Binder substitutions against a C-deglycosylation enzyme beta subunit

A loop methionine, ringed by the binder's leucine and isoleucine side chains in the starting model, marked this site on the C-deglycosylation enzyme beta subunit from Hyphomicrobiales. The binder was a 71-residue minibinder. All structures and binding outcomes here were computed, with no affinity measurements behind them.

Target sequence: MPAGTAYCIPQGMLGSTIANVDLDDDGIIDHFRFEIRNQFLHPEHPLGWIRGLTVAVDGEDVPTKMMGFVLRGQWIAVEKLPTIADIWWHMREMAEIYVQSRGLGAGRHRIDVDFDVSVNGGVKTGQGAEQKSATAAPA

Starting binder: QRLYTVAEELKLIYELFKENGVPLKKDISEYTDEQLDEMAKTREGLEALVSKVFADQYVRMIMDAMSYYYQ

Modelled complex:
């Protein structure tokens, strides 16, 4: 669906680094993660207002099924965000995006994020784009 | 779900802009909460206030975000 009027600021939406992680602790990197901050101009909104969230890394789209959204330690599959009515995301609050991956090479990578949020009978968009440094695999 | 006043939301937006280095014309602390709420009784009053505090390119965005106060 076409996006409505954007009403977030992109400055500071993406955190400063990308981390390669081994979530199942088997010695093999299985994800990378980065931070996002709620930059929408509402004091808070339920996660279910997020009608869509897309991510591209170095110009390549990440399939939605490969992404997890983590807020205050709670893991939510990105594809299921629209169903969440009881978890609220506050303005300026950080969350994390985890992407299934063997990891990103060390050095700079471009992350592009697009949010579609349903507000007051319309869809507002948030977009962030930044160059980030991926870290070496955890020890 | 909606327990915020106009003054409270505007201050949150101001702090978000300030922390991220987004251009601002005027410090919102130059107004009291009562002044902010009085100026924002109408959409036109809010737009005048927003235009005094925030850079021109953000006025429409902020007015759209706060439009629900005037429905």
């Amino acid at each position: 669906m076409p996006a409505g009027t954007a009403y977030c600021i992109p400055q500071g939406m993406l955190g400063s680094t990308i981390a390669n992680v081994d979530l199942d602790d088997d010695g093999i990197i299985d994800h990378f993660r980065f931070e996002i901050r709620n930059q929408f101009l509402h004091p808070e909104h339920p996660l279910g207002w997020i009608r869509g969230l897309t991510v591209a890394v170095d110009g390549e789209d990440v399939p939605t099924k490969m992404m997890g959204f983590v807020l205050r330690g709670q893991w939510i599959a990105v594809e299921k965000l629209p169903t969440i009515a009881d978890i609220w995301w506050h303005m300026r609050e950080m969350a994390e995006i985890y992407v299934q991956s063997r990891g990103l090479g060390a050095g700079r990578h471009r992350i592009d994020v697009d949010f579609d949020v349903s507000v007051n009978g319309g869809v507002k968009t948030g977009q962030g784009a930044e160059q980030k440094s991926a870290t070496a695999a955890p020890a | 779900q909606r327990l915020y006043t106009v003054a409270e939301e505007l201050k949150l937006i101001y702090e978000l802009f300030k922390e991220n280095g987004v251009p601002l014309k005027k410090d919102i602390s130059e107004y009291t909460d009562e002044q902010l709420d009085e100026m924002a009784k109408t959409r036109e009053g809010l737009e005048a206030l927003v235009s005094k505090v925030f850079a021109d390119q953000y006025v429409r965005m902020i007015m759209d975000a706060m439009s629900y106060y005037y429905q």

At the start, the binder's first helix lay across the target's Ile9, Leu41, Pro43 and Met91, and its fourth helix met the target around Tyr7. Each step altered the parent, meaning the best design up to that point, and was compared with it.

The binder with Glu19→Asp + Asn20→Ser was predicted to outbind the parent. Both positions lay in the first helix. Glu19 had formed salt bridges with the target's Arg37 and Arg92, and the shorter Asp kept only the one to Arg92. Asn20 had rested against target Ile9 and Gln11, whereas Ser hydrogen-bonded to the Gln11 backbone and to Gln39. The binder's Glu15 also came to lie against target Arg92. The new hydrogen bonds may have outweighed the lost salt bridge, though neither substitution was tested alone. Both were carried forward.

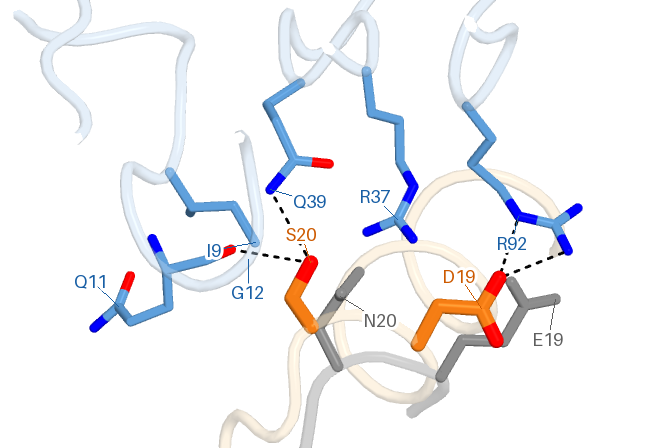
Glu19→Asp + Asn20→Ser near target Gln11, Arg37, Gln39 and Arg92, with old side chains gray, new ones orange and target residues blue. Throughout, dashed lines are the polar contacts of just the one model drawn; a bond that most other predictions lack is treated as absent in the text.

For Glu15→Phe + Leu16→Asp, the predicted change in binding was a large decrease. No reliable placement of the binder emerged. In the parent, Glu15 touched target Arg92, while Leu16 nestled among target Ile9, Gln39, Met91 and Arg92. Burying a carboxylate in that partly greasy hollow would cost it its water, which made Asp16 the likelier cause.

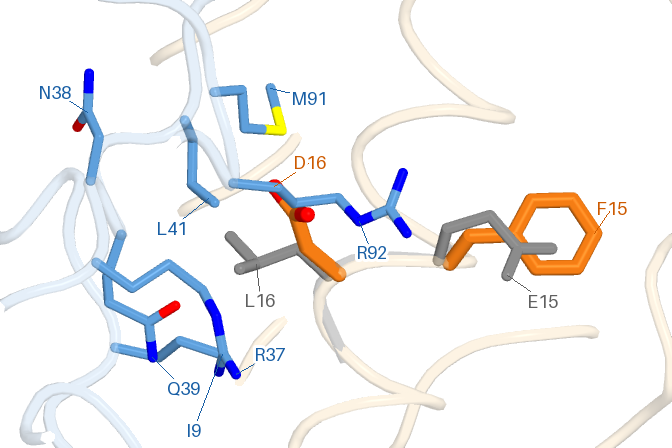
Glu15→Phe + Leu16→Asp, overlaid on the parent's pose, with target Ile9, Gln39, Met91 and Arg92.

In our computational screen, Tyr4→His + Leu12→Gly was predicted to weaken binding. Tyr4, in the binder's opening loop, had spanned target Pro43 and Glu44, but His reached only Pro43. Leu12, in the first helix, had covered target Pro43 and Met91, while Gly merely grazed Met91 and Arg92. The binder's Tyr68 also left target His42. Both replacements offered less nonpolar surface, and glycine may have loosened the helix too.

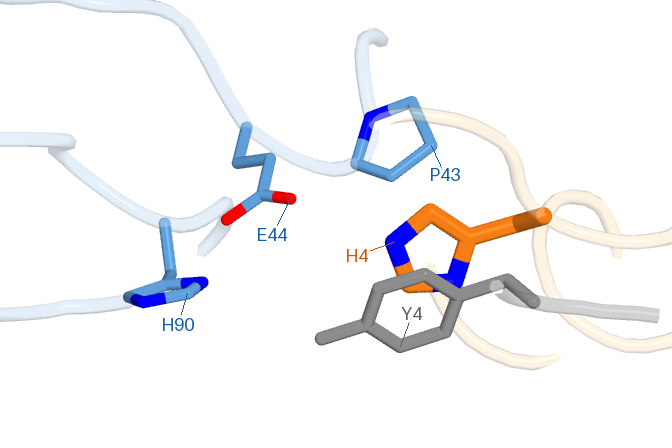
Tyr4→His beside target Pro43, Glu44 and His90.

In the Phe17→Tyr + Arg60→Gly variant, the modelled interaction with the target was weakened. Tyr17, in the first helix, sat against target Ile9 as Phe had, and position 60, in the fourth, had no lasting target contact either way. The binder's Val22 lost touch with target Gln11. These contacts explained little, though an added hydroxyl near a nonpolar patch or a helix-weakening glycine could have been responsible.

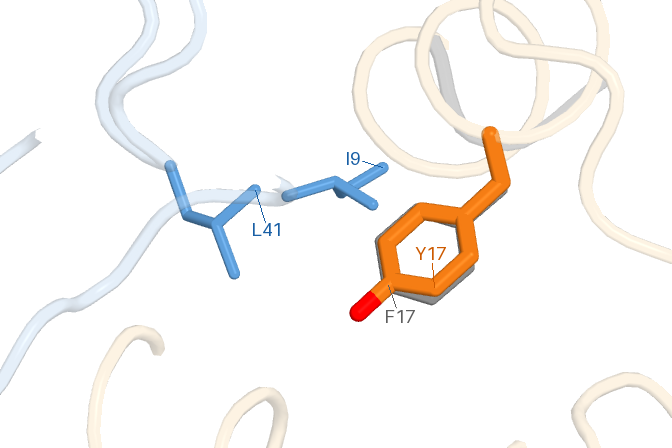
Phe17→Tyr beside target Ile9 and Leu41.

The binder with Phe17→Lys + Val22→Ile was predicted to underperform the parent by a wide margin. It could not be placed with confidence. Phe17 had covered target Ile9, and Val22, in the loop after the first helix, had touched target Gln11. Ile added only one carbon, so the charge replacing an aromatic ring at a hydrophobic contact was the stronger suspect.

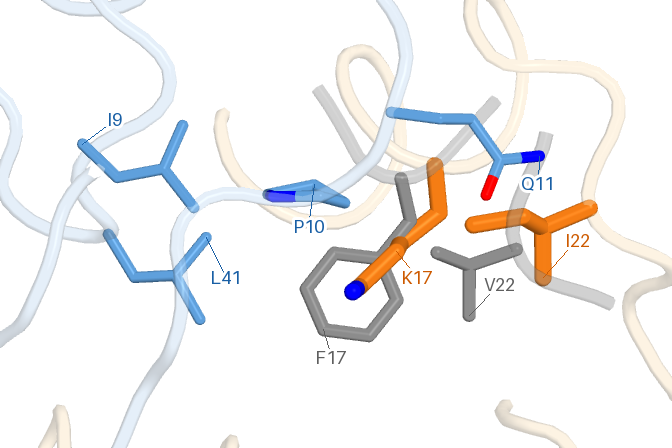
Phe17→Lys + Val22→Ile with target Ile9, Pro10, Gln11 and Leu41.

The computed effect of Leu12→Gln + Tyr68→Ala was a decrease in binding. Gln12 stayed against target Met91 and hydrogen-bonded to Arg92, but gave up Leu's contact with Pro43. In the fourth helix, Ala68 no longer reached target His42. The binder's opening loop also rearranged: Leu3 met target Pro43 and Glu44, while Gln1 left Trp88 and Tyr4 left Glu44. The added contacts apparently did not repay the lost ones.

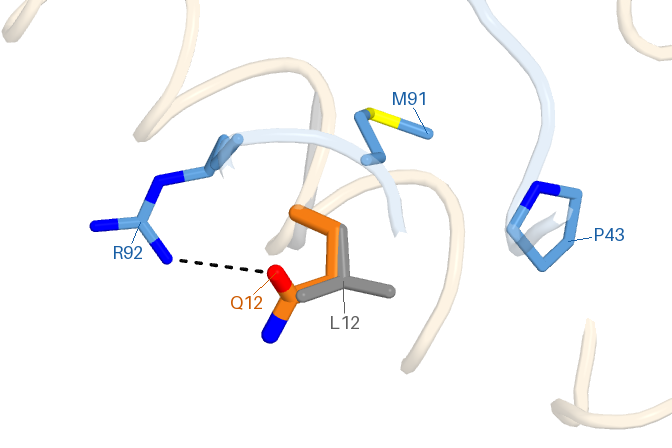
Leu12→Gln among target Pro43, Met91 and Arg92.

Our screen predicted that Leu12→Ile + Met61→Ser would weaken binding severely. Ile12 kept target Met91 but lost Pro43, perhaps because it branches closer to the backbone. Met61 had stretched from the fourth helix across target Ala6, Tyr7, Ile9 and Leu41. Ser touched only Ala6, hydrogen-bonding to its backbone. Uncovering that broad hydrophobic patch probably mattered greatly, although Ile12 may have shared the blame.

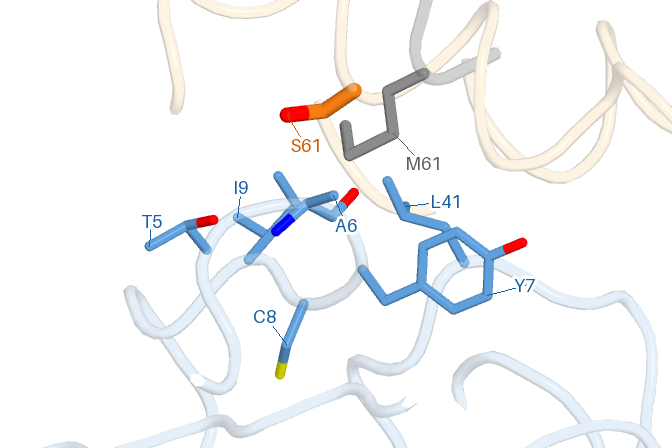
Met61→Ser near target Ala6, Tyr7, Ile9 and Leu41.

In the Arg2→Ala + Phe17→Arg variant, the predicted interaction was greatly weakened. The binding arrangement became uncertain. The binder's Arg2 had only brushed target Glu44, whereas Phe17 had lain against target Ile9. Together with the lysine result, this suggested that position 17 tolerated a positive charge poorly.

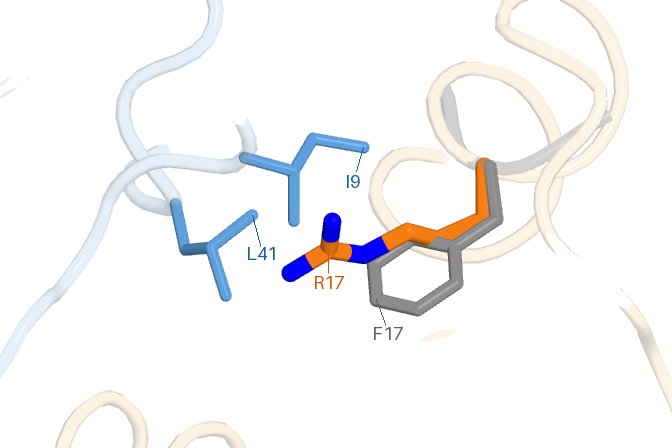
Phe17→Arg, overlaid on the parent's pose, with target Ile9 and Leu41.

The binder with Asp56→Pro + Arg60→Gln roughly matched the parent in predicted binding. Neither of these fourth-helix positions held a persistent target contact before or after, which may explain why even a proline was tolerated. The parent was retained.

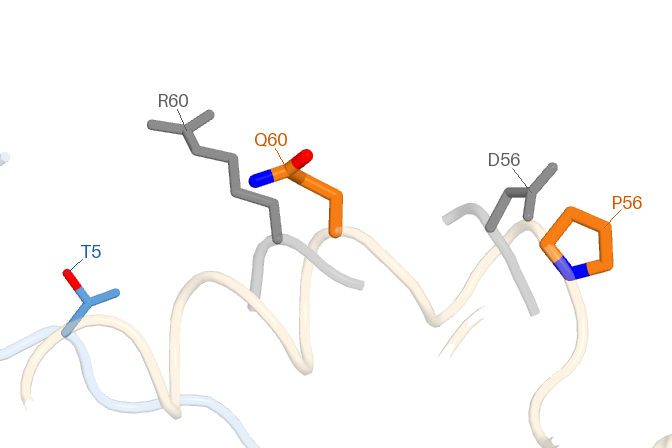
Asp56→Pro + Arg60→Gln near target Thr5.

For Glu15→Trp + Asp64→Phe, the predicted change in binding was essentially none. Trp15 leaned on target Arg92 as Glu had, so an aromatic ring could fit there, supporting the earlier suspicion of Asp16. In the fourth helix, Asp64 had touched target Tyr7 and made a backbone hydrogen bond with it. Phe lost that bond but touched target Met1, Pro2 and Tyr7, possibly an even trade. Neither substitution was kept.

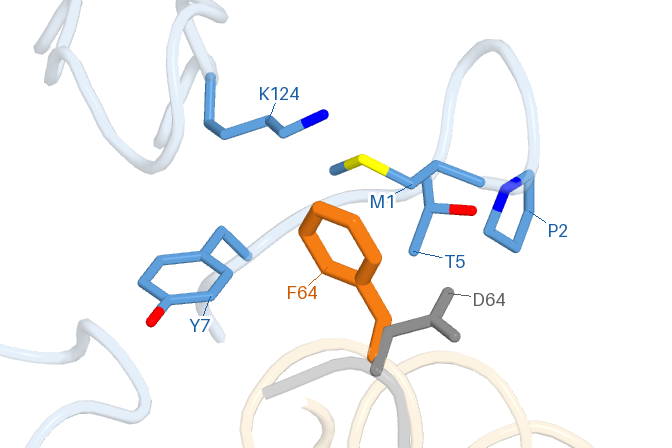
Asp64→Phe with target Met1, Pro2 and Tyr7.

In the computational screen, Leu12→Asp + Val22→Asp was predicted to weaken binding sharply. No dependable complex was obtained. Leu12 had covered target Pro43 and Met91, and Val22 had met target Gln11. Both became carboxylates, and the nonpolar pair facing position 12 offered nothing to offset a charge.

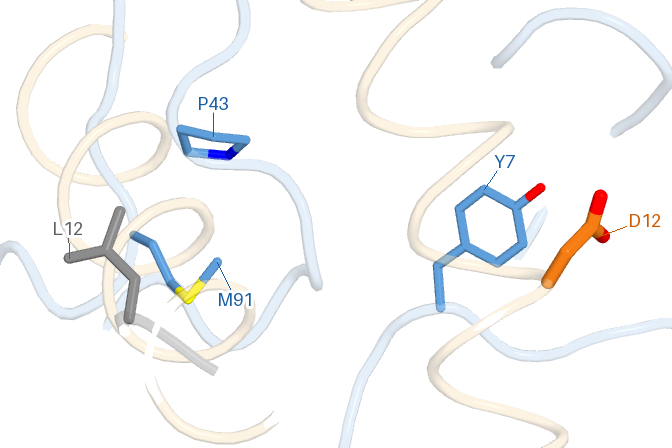
Leu12→Asp, overlaid on the parent's pose, with target Tyr7, Pro43 and Met91.

In the Gln1→Ser + Val22→Leu variant, the modelled interaction was strengthened. Ser1, at the binder's tip, lay against target Trp88 just as Gln had. Leu22 kept Val's contact with target Gln11 and also reached Ile9. Extra cover for that hydrophobic side chain was a plausible reason, though Ser1 may have contributed. This variant became the parent.

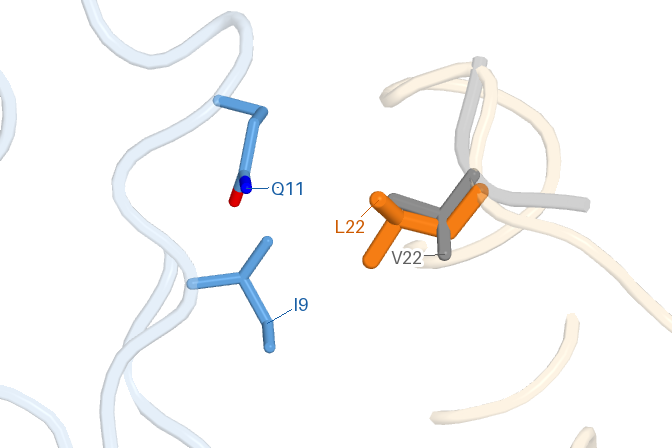
Val22→Leu beside target Ile9 and Gln11.

The binder with Leu16→Asn + Leu22→Asn was predicted to fall far short of the parent. It settled in a different pose, where neither Asn held on to the target. Leu16's contacts with target Ile9, Gln39, Met91 and Arg92 vanished, as did Leu22's with Ile9 and Gln11. Even uncharged polar groups seemed unable to replace this pair of leucines.

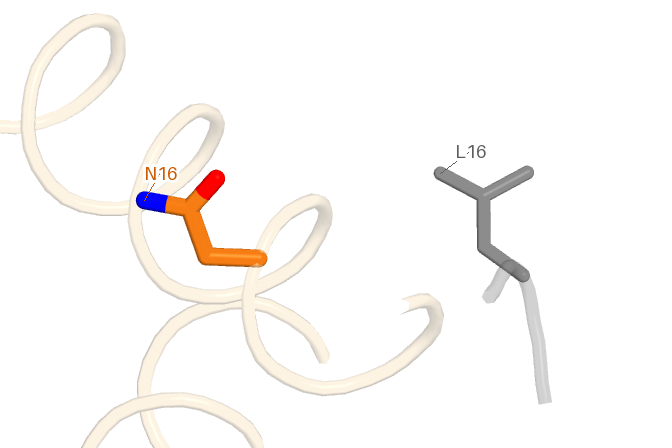
Leu16→Asn, with the old binder overlaid on the new pose and no target residue near enough to draw.

The computed effect of Glu9→His + Met63→Pro was an increase in binding. His9, in the first helix, kept Glu's contact with target Pro43 and added a hydrogen bond to the backbone of target Leu41. Histidine can donate such a bond, which a charged glutamate cannot. Position 63, in the fourth helix, stayed clear of the target, although proline could have acted through the binder's shape. Both substitutions were carried forward.

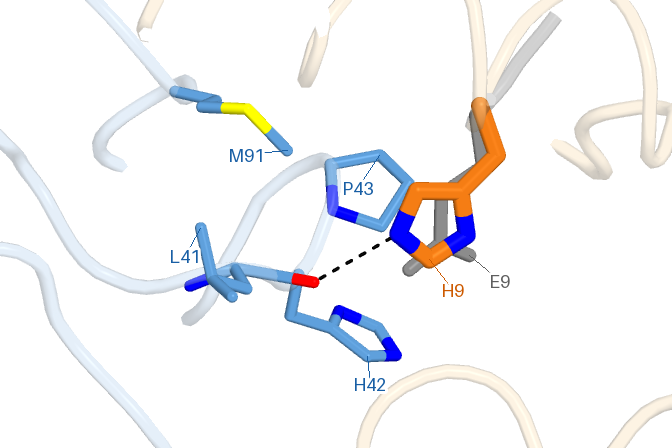
Glu9→His with target Leu41, His42, Pro43 and Met91.

In our screen, Leu16→Val + Ser20→Asn was predicted to leave binding about unchanged. Val16 reached the same target residues as Leu, suggesting that hydrophobic character mattered more than exact size. Asn20 retained Ser's hydrogen bonds to the target's Gln11 backbone and Gln39, so these did not require serine. The binder's Met61 and Ala65 lost target Leu41 without evident net cost. The parent stayed.

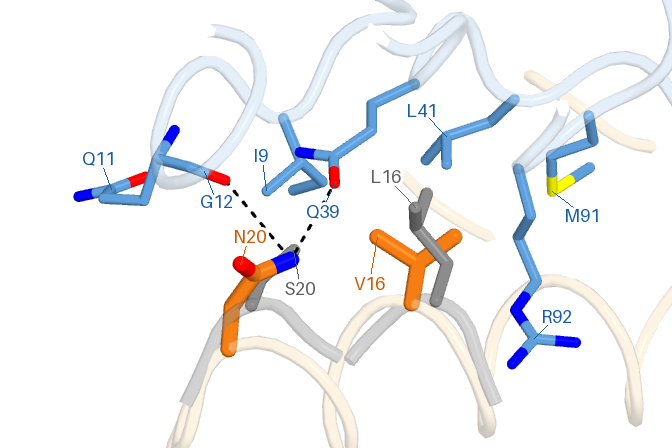
Leu16→Val + Ser20→Asn among target Ile9, Gln11, Gln39, Met91 and Arg92.

In the His9→Asn + Tyr58→Phe variant, the predicted interaction was largely preserved. Asn9 touched target Pro43 but lacked the bond to the Leu41 backbone. In the fourth helix, Phe58 lost Tyr's faint contact with target Ile9, while the binder's Tyr69 newly met target His42 and Pro43. Either the histidine's hydrogen bond was worth little or Tyr69 compensated. The variant was not adopted.

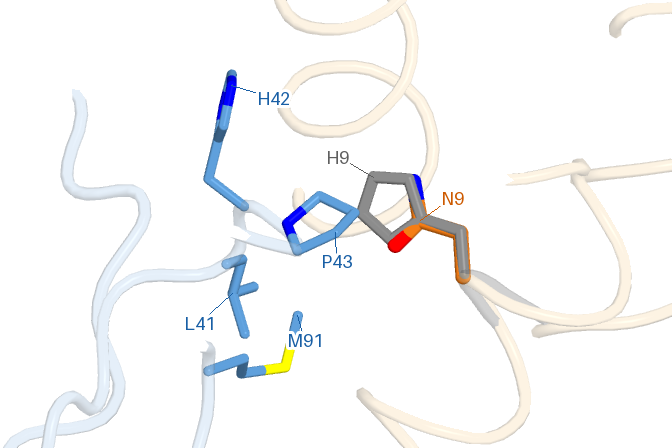
His9→Asn with target Leu41, His42 and Pro43.

The binder with Tyr4→Lys + His9→Asn was predicted to underperform the parent. Asn9 again kept target Pro43 and lost the hydrogen bond. Lys4 touched Pro43 but not target Glu44, despite their opposite charges. The binder's Ser1 left target Trp88 and its Arg2 lost a backbone hydrogen bond with Glu44, although Ser20 gained contact with target Gln11. Since Asn9 had just been tolerated in another pairing, losing Tyr4 was the likelier cause, perhaps by unsettling the opening loop.

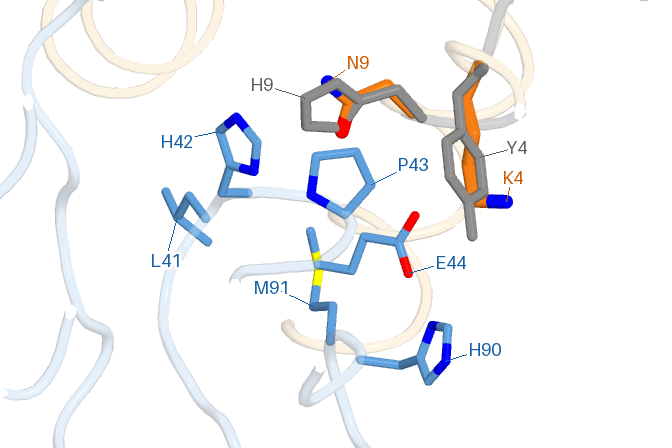
Tyr4→Lys + His9→Asn near target Leu41, Pro43 and Glu44.

For Glu15→Gln + Leu22→Val, the predicted change in binding was negligible. Gln15 still lay against target Arg92, so a negative charge there appeared dispensable. Val22 kept target Gln11 but lost Ile9, as did the binder's Met61. This cast doubt on how much Leu22 alone had contributed earlier, unless Gln15 offset its loss. The parent was kept.

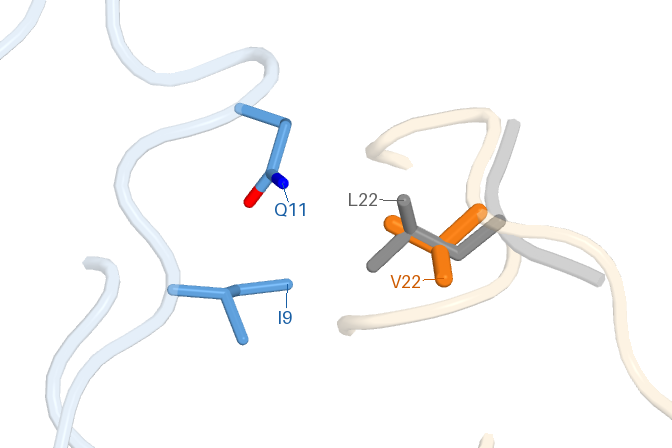
Leu22→Val beside target Ile9 and Gln11.

The best design overall carried Gln1→Ser + Glu9→His + Glu19→Asp + Asn20→Ser + Val22→Leu + Met63→Pro. It was predicted to bind far better than the starting binder, through a confidently modelled interface.

Final binder: SRLYTVAEHLKLIYELFKDSGLPLKKDISEYTDEQLDEMAKTREGLEALVSKVFADQYVRMIPDAMSYYYQ

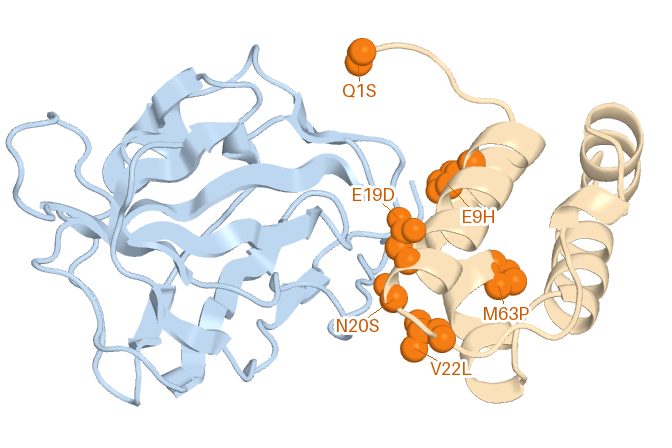
The whole final complex, with the target pale blue, the binder pale orange and side chains that differ from the start as orange spheres.

The predictions favored a binder that covered the target's Ile9, Leu41, Pro43 and Met91 with nonpolar side chains. On the binder, that meant Leu12, Ile13, Leu or Val at 16, Phe17, Leu or Val at 22, and Met61, with Tyr4 spanning target Pro43 and Glu44. Around this core, the favored design had His9 bonding to the target's Leu41 backbone, Asp19 pairing with Arg92, and Ser20 bonding to Gln11 and Gln39, though Asn was tolerated at 9 and 20. Binder positions 15, 56 and 64 appeared permissive. Because substitutions came in pairs, these preferences remained inferences. The predictions argued most strongly against charge at binder positions 12, 16 and 17, and against trading hydrophobic coverage at 12 or 61 for a single hydrogen bond.